Q: What surface of the target does the binder cover?

A: A largely helical patch on a phosphopantetheine-binding protein from Actinomycetes, where methionine, valine and leucine side chains lie among polar and acidic ones. The binder is a nanobody. Every structure and binding effect here comes from computation, not measurement.

Q: These are the sequences, each numbered sequentially, without an antibody numbering scheme.

Target: MERQDLRSVVVAAVTDVLAEEPVDDDAADLREQGMTSVEMVSLLMALEDELGIAIPDDLLDPQNFASLERIVATVSPLVAR

Starting nanobody: QVQLVESGGGLVQPGGSLRLSCAASGIASSGNIMGWYRQAPGKQRELVARSGNPPSTRYADSVKGRFTISRDNDKSTVYLQMNSLKPEDTAVYYCNIILFYPGSWDSDVSWGQGTQVTVSS

This is the structural model for those sequences.
């Protein structure tokens, strides 16, 4: 999966969880856009389901899901097969 | 803060079944993930199964179809039903919980002390 295609999947998942599109700044902190603990769990599990991956326990850190760019960086190695 | 009490480990013959329980107290966040991990001697700890709140589940490939994670939110307890046990399932099984705190940029991870599962062959 190309990185731009992966980003589109991530944006769709975040949009669904937040019920609105994230701001057009991949470094922007999603927690400041209304992401709470419930949304963060929903996002993590949605990404695993949508991408067909299992995110390792050592990557289940809120910092890894704090922005679009962080999420893409976190899941990119997991989908490279 | 969160205290985890594990139970249900033991010795069982190949093909047998065990049910692990992990009761949590002091959960302060609606968004959390409870999971079961295992570690065999000389091996790295590996994910076995996890259950999210809101409801969702994930399994390691090696246990799919044999193990079932379930959750009783009223009792803050996660269960692992282990069927068709094999000698390679022998390990210390650990329960954990990951709490994501609303309004903060942090999480808290708590682990149980572990319970031994031995499948004799």

The reference is the best design so far, initially this one. What do G31N in CDR1 and S56L in CDR2 do?

A: Together they are expected to hurt. In the reference, the binder's Gly31 backbone hydrogen-bonds to target Ser37, and its Ser56 rests against target Met45. The variant cannot be placed reliably, and neither edit can be blamed alone. Both are dropped.

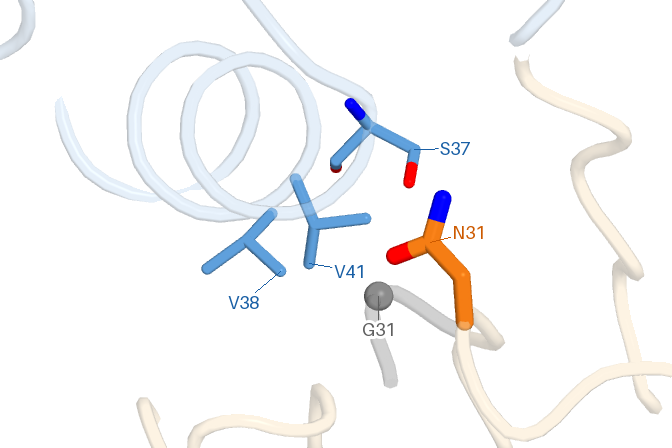
G31N near target Ser37, Val38 and Val41, with the old residue gray, the new one orange and the target's residues blue. Each close-up shows one of several predicted models, with close polar atoms joined by dashes; some don't hold up in repeat predictions, and the text doesn't count them.

Q: What about I98K in CDR3?

A: Computed binding goes down, so the binder keeps Ile98, which lies against target Leu60. No dependable pose emerges with lysine, whose charge probably suits that hydrophobic neighbor poorly.

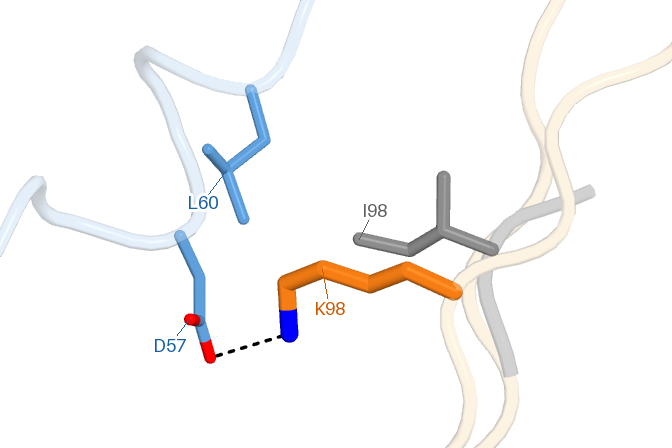
I98K beside target Asp57 and Leu60.

Q: And G52Y in CDR2?

A: It is predicted to be beneficial, and this design becomes the reference. Glycine only grazes target Val41 and Met45, whereas tyrosine lies against both and hydrogen-bonds to target Glu48. A ring tipped with a hydroxyl seems to suit a greasy patch edged by an acid. Nearby, the binder's Arg58 shifts its contacts and gains a salt bridge to target Asp49.

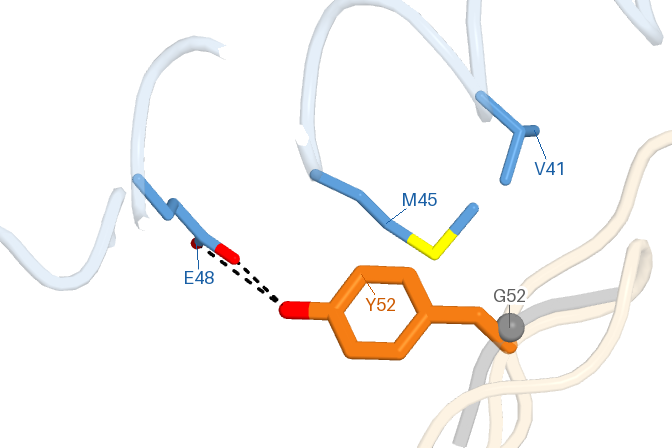
G52Y with target Val41, Met45 and Glu48.

Q: What happens with P102D and D106S, both in CDR3?

A: Computed binding goes up, and both carry forward. The binder's Pro102 hardly reaches target Ser37, but aspartate hydrogen-bonds to that serine's backbone and side chain and contacts target Thr36. Binder position 106 only brushes target Pro62 either way. The binder's Trp105 trades target Asp29 and Ala66 for Thr36, Ser37 and a hydrogen bond to the Pro62 backbone. The aspartate looks the likelier contributor, though no design isolates it.

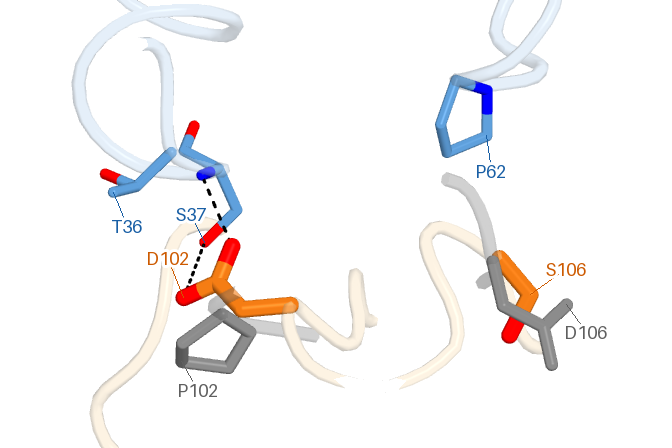
P102D and D106S with target Thr36, Ser37 and Pro62.

Q: How does R50G in CDR2 fare with F100I in CDR3?

A: The pair is predicted to be very harmful and is discarded. The binder's Arg50 forms salt bridges with target Glu48 and Asp57 and hydrogen-bonds to the target's Ile55 backbone. Binder Phe100 covers target Met40, Val41 and Pro62. The variant has no trustworthy pose, and either loss might be responsible.

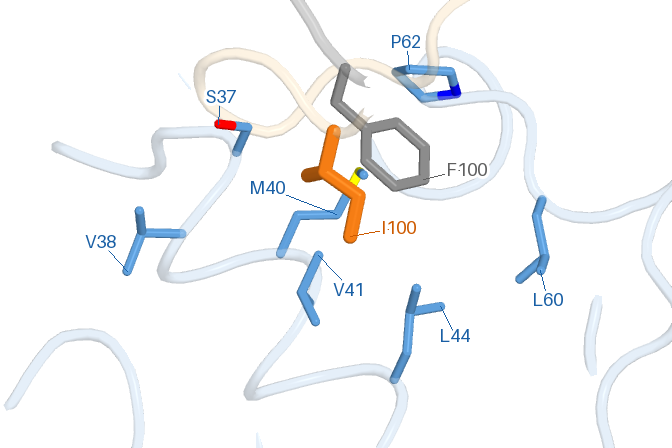
F100I laid onto the earlier design's pose, among target residues including Met40, Val41 and Pro62.

Q: And R50G alone?

A: Computed binding again goes down sharply, and the reference stands. No reliable placement emerges, even with the binder's Phe100 intact. Glycine has no side chain to reach the target's acids or backbone, which plausibly explains the loss.

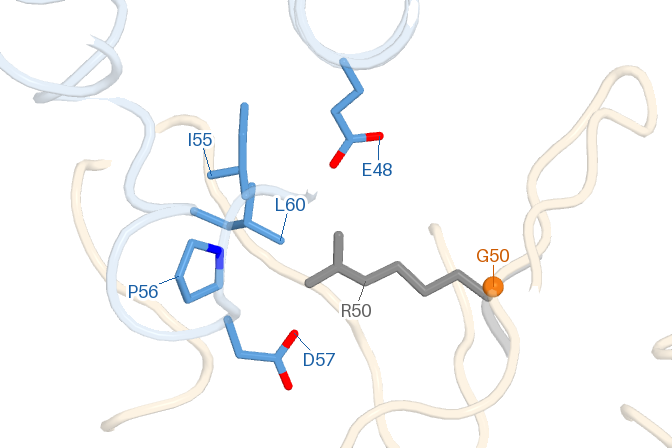
R50G laid onto the earlier design's pose, near target Glu48, Ile55 and Asp57.

Q: What does S106Y do in CDR3?

A: It is predicted to be neutral, so serine stays. Tyrosine, like serine, merely skims target Pro62, so the ring appears to find nothing to cover. The binder's Asp102 and Trp105 lose some packing around target Thr36, while the tryptophan regains a hydrogen bond to target Asp29.

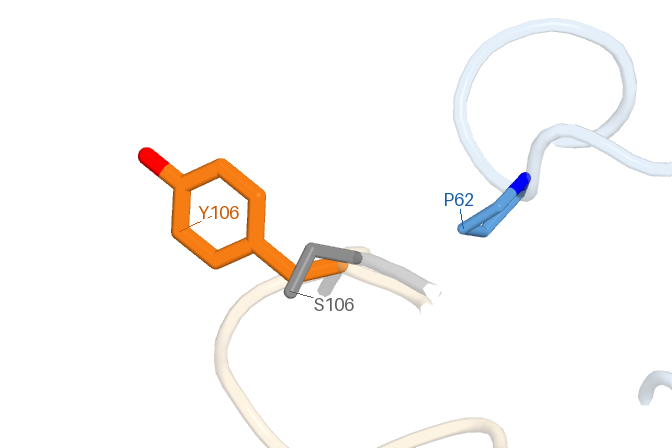
S106Y beside target Pro62.

Q: What about A28I and G31V in CDR1?

A: They are expected to help, and both join the reference. Binder position 28 makes no lasting target contact before or after. The binder's Val31 replaces glycine's backbone hydrogen bond with packing against target Ser37, Val38 and Val41, and its Ile33 and Tyr52 gain contact with target Leu44. Wider hydrophobic coverage may outweigh the bonds that binder Tyr37 and Arg50 lose to target Asp57, but the credit belongs to the pair.

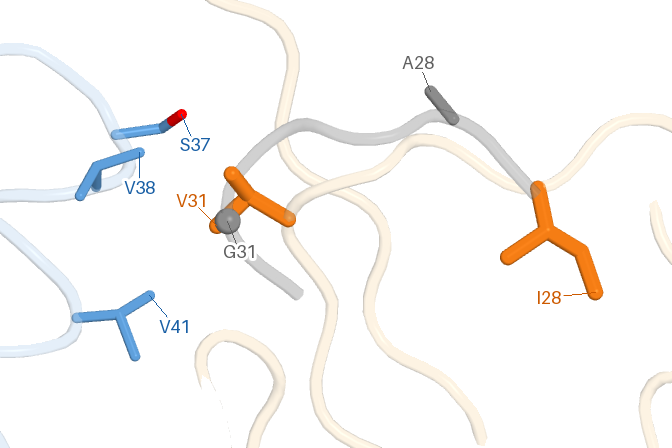
G31V and A28I with target Ser37, Val38 and Val41.

Q: And S56N with T57S in CDR2?

A: These are predicted to be harmless, but bring no gain and are not kept. Asparagine meets target Met45 as serine does, and binder position 57 has no steady partner either way. Elsewhere, some packing on target Val41 and Leu44 gives way to new contacts with target Asp57 and Gln63.

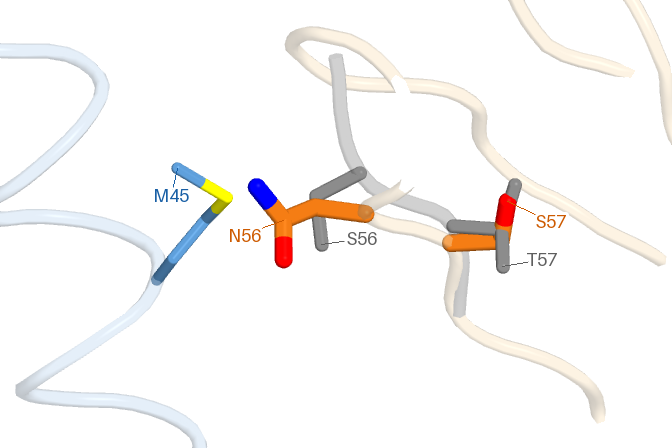
S56N and T57S near target Met45.

Q: What does S56P do?

A: It is predicted to be strongly deleterious and is dropped. Proline still touches target Met45, and the changes elsewhere largely resemble those of the previous, neutral design, so contacts explain little. Proline restricts the backbone and lacks an amide hydrogen, which may strain CDR2.

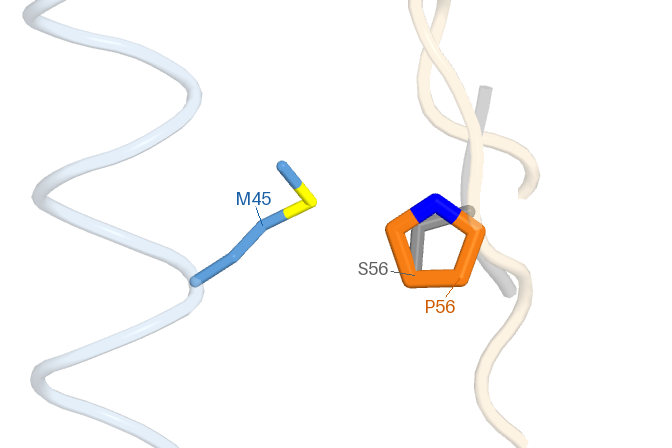
S56P beside target Met45.

Q: How about I33L in CDR1 with F100L in CDR3?

A: Computed binding goes down, and neither is kept. The binder's Ile33 sits against target Leu44, while its replacement only brushes target Leu60. Leucine at binder position 100 retains target Met40 and Pro62 but exchanges Val41 for Ser37. Both edits preserve hydrophobicity, so shape probably matters at one or both sites.

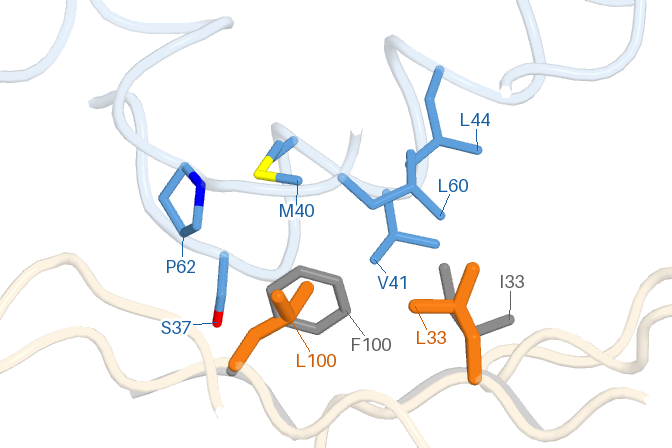
F100L and I33L among target residues including Met40, Val41, Leu44 and Pro62.

Q: What comes of R50F with F100A?

A: This design is expected to hurt binding badly and is set aside. Phenylalanine cannot reproduce arginine's bonds to target Glu48 and the Ile55 backbone, and alanine is probably too small to span target Met40, Val41 and Pro62. Without a credible pose, that remains inference.

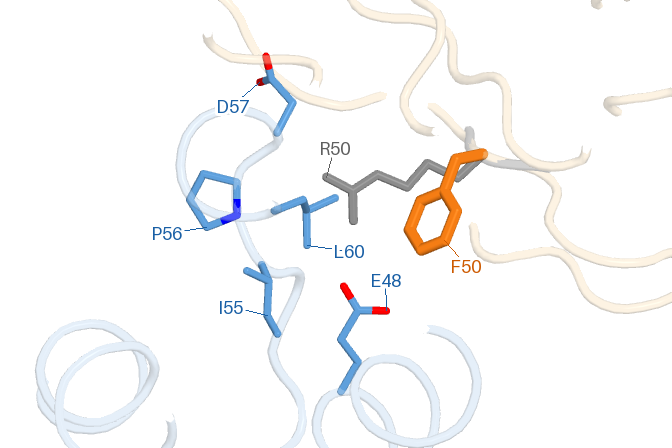
R50F laid onto the earlier design's pose, near target Glu48, Ile55 and Asp57.

Q: And R50S with Y52L in CDR2?

A: Computed binding goes far down, leaving the reference unchanged. Serine loses arginine's bonds and scarcely reaches target Asp57. Leucine keeps target Val41 and Met45 but gives up tyrosine's contact with Leu44 and hydrogen bond to Glu48. The binder's Arg58 takes over the bond to the target's Ile55 backbone while losing target Glu48 and Asp49. Leaving that acidic edge unpaired is a likely cost.

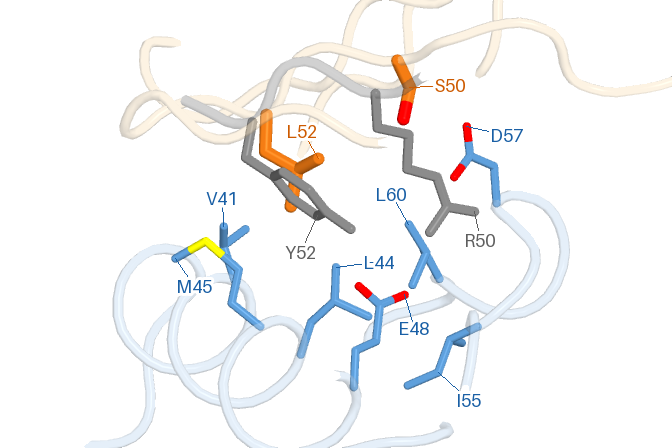
Y52L and R50S among target residues including Val41, Met45, Glu48 and Asp57.

Q: What about S104D in CDR3?

A: Computed binding is about level, and the edit is not adopted. Neither side chain steadily engages the target, so the added charge presumably finds no partner. The binder's Trp105 picks up target Gln63 without evident benefit.

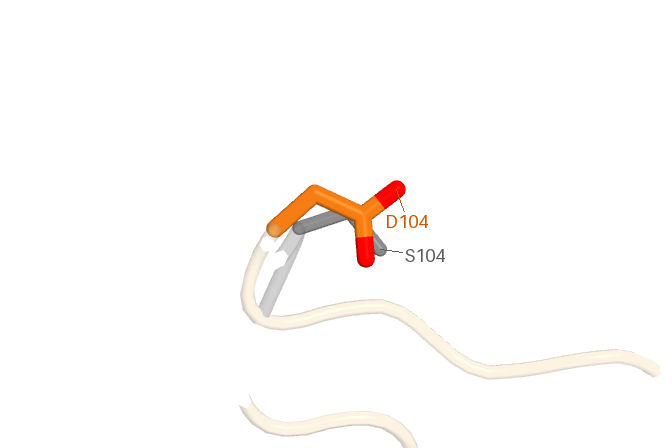
S104D, with no target residue close enough to draw.

Q: What does R50F do by itself?

A: It is predicted to be highly harmful, so arginine stays. The bonds to target Glu48 and the Ile55 backbone vanish, and the binder adopts a different pose, with the ring against target Val41, Leu44 and Met45. Since glycine and phenylalanine both fare poorly here, arginine's charge and hydrogen bonding seem to matter more than bulk.

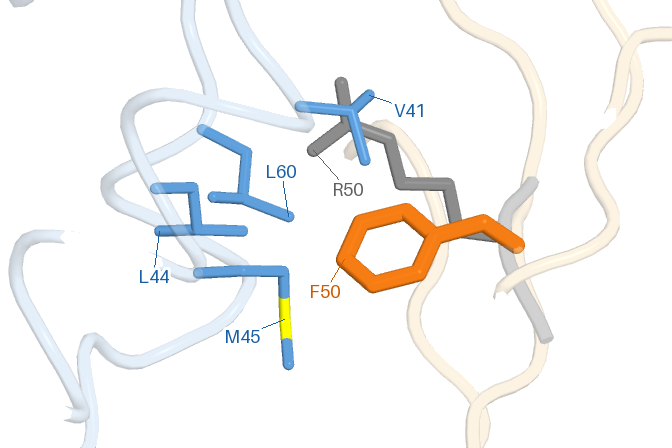
R50F with the old binder laid onto the new pose, near target Val41, Leu44, Met45 and Leu60.

Q: And M34W in CDR1 with V109T in CDR3?

A: The pair is predicted to be helpful and is kept. Neither position holds a stable target contact before or after, so contacts do not explain the gain. An effect on the nanobody's own loops is possible.

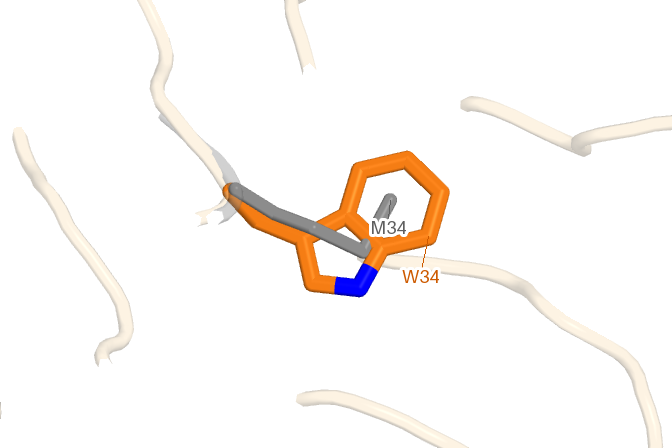
M34W, with no target residue close enough to draw.

Q: Which design is best overall?

A: That last one, carrying A28I, G31V, M34W, G52Y, P102D, D106S and V109T. Its predicted binding is far better than the starting nanobody's, and its interface is modelled with confidence.

Final nanobody: QVQLVESGGGLVQPGGSLRLSCAASGIISSVNIWGWYRQAPGKQRELVARSYNPPSTRYADSVKGRFTISRDNDKSTVYLQMNSLKPEDTAVYYCNIILFYDGSWSSDTSWGQGTQVTVSS

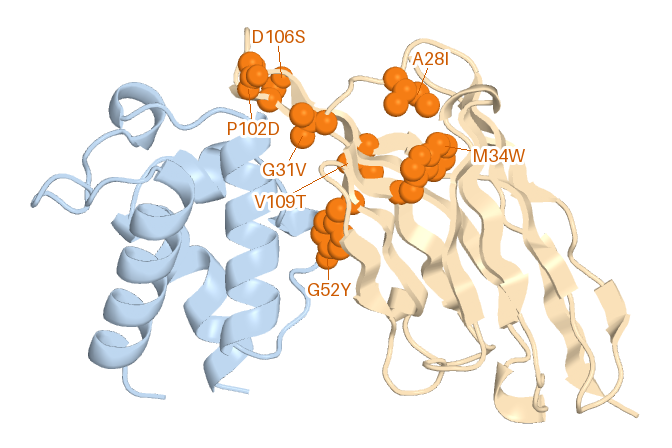
The final complex, with the target pale blue, the binder pale orange and side chains that differ from the start as orange spheres.

Q: So what does this target want from a binder?

A: The predictions favor well-fitted hydrophobic cover with polar partners around it. The clearest cases are the binder's Arg50, pairing with target Glu48 and the Ile55 backbone, and its Tyr52, covering target Val41, Leu44 and Met45 while bonding to Glu48. The binder's Val31, Ile33, Pro54, Ile98, Phe100 and Trp105 supply further nonpolar contact. At the edges, the favored design has binder Arg58 facing target Glu48 and Asp49, and binder Asp102 accepting hydrogen bonds from target Ser37.

The predictions disfavor replacing the binder's Arg50, or giving it lysine at 98 or proline at 56. Even the conservative pair of leucines at binder positions 33 and 100 is expected to weaken binding.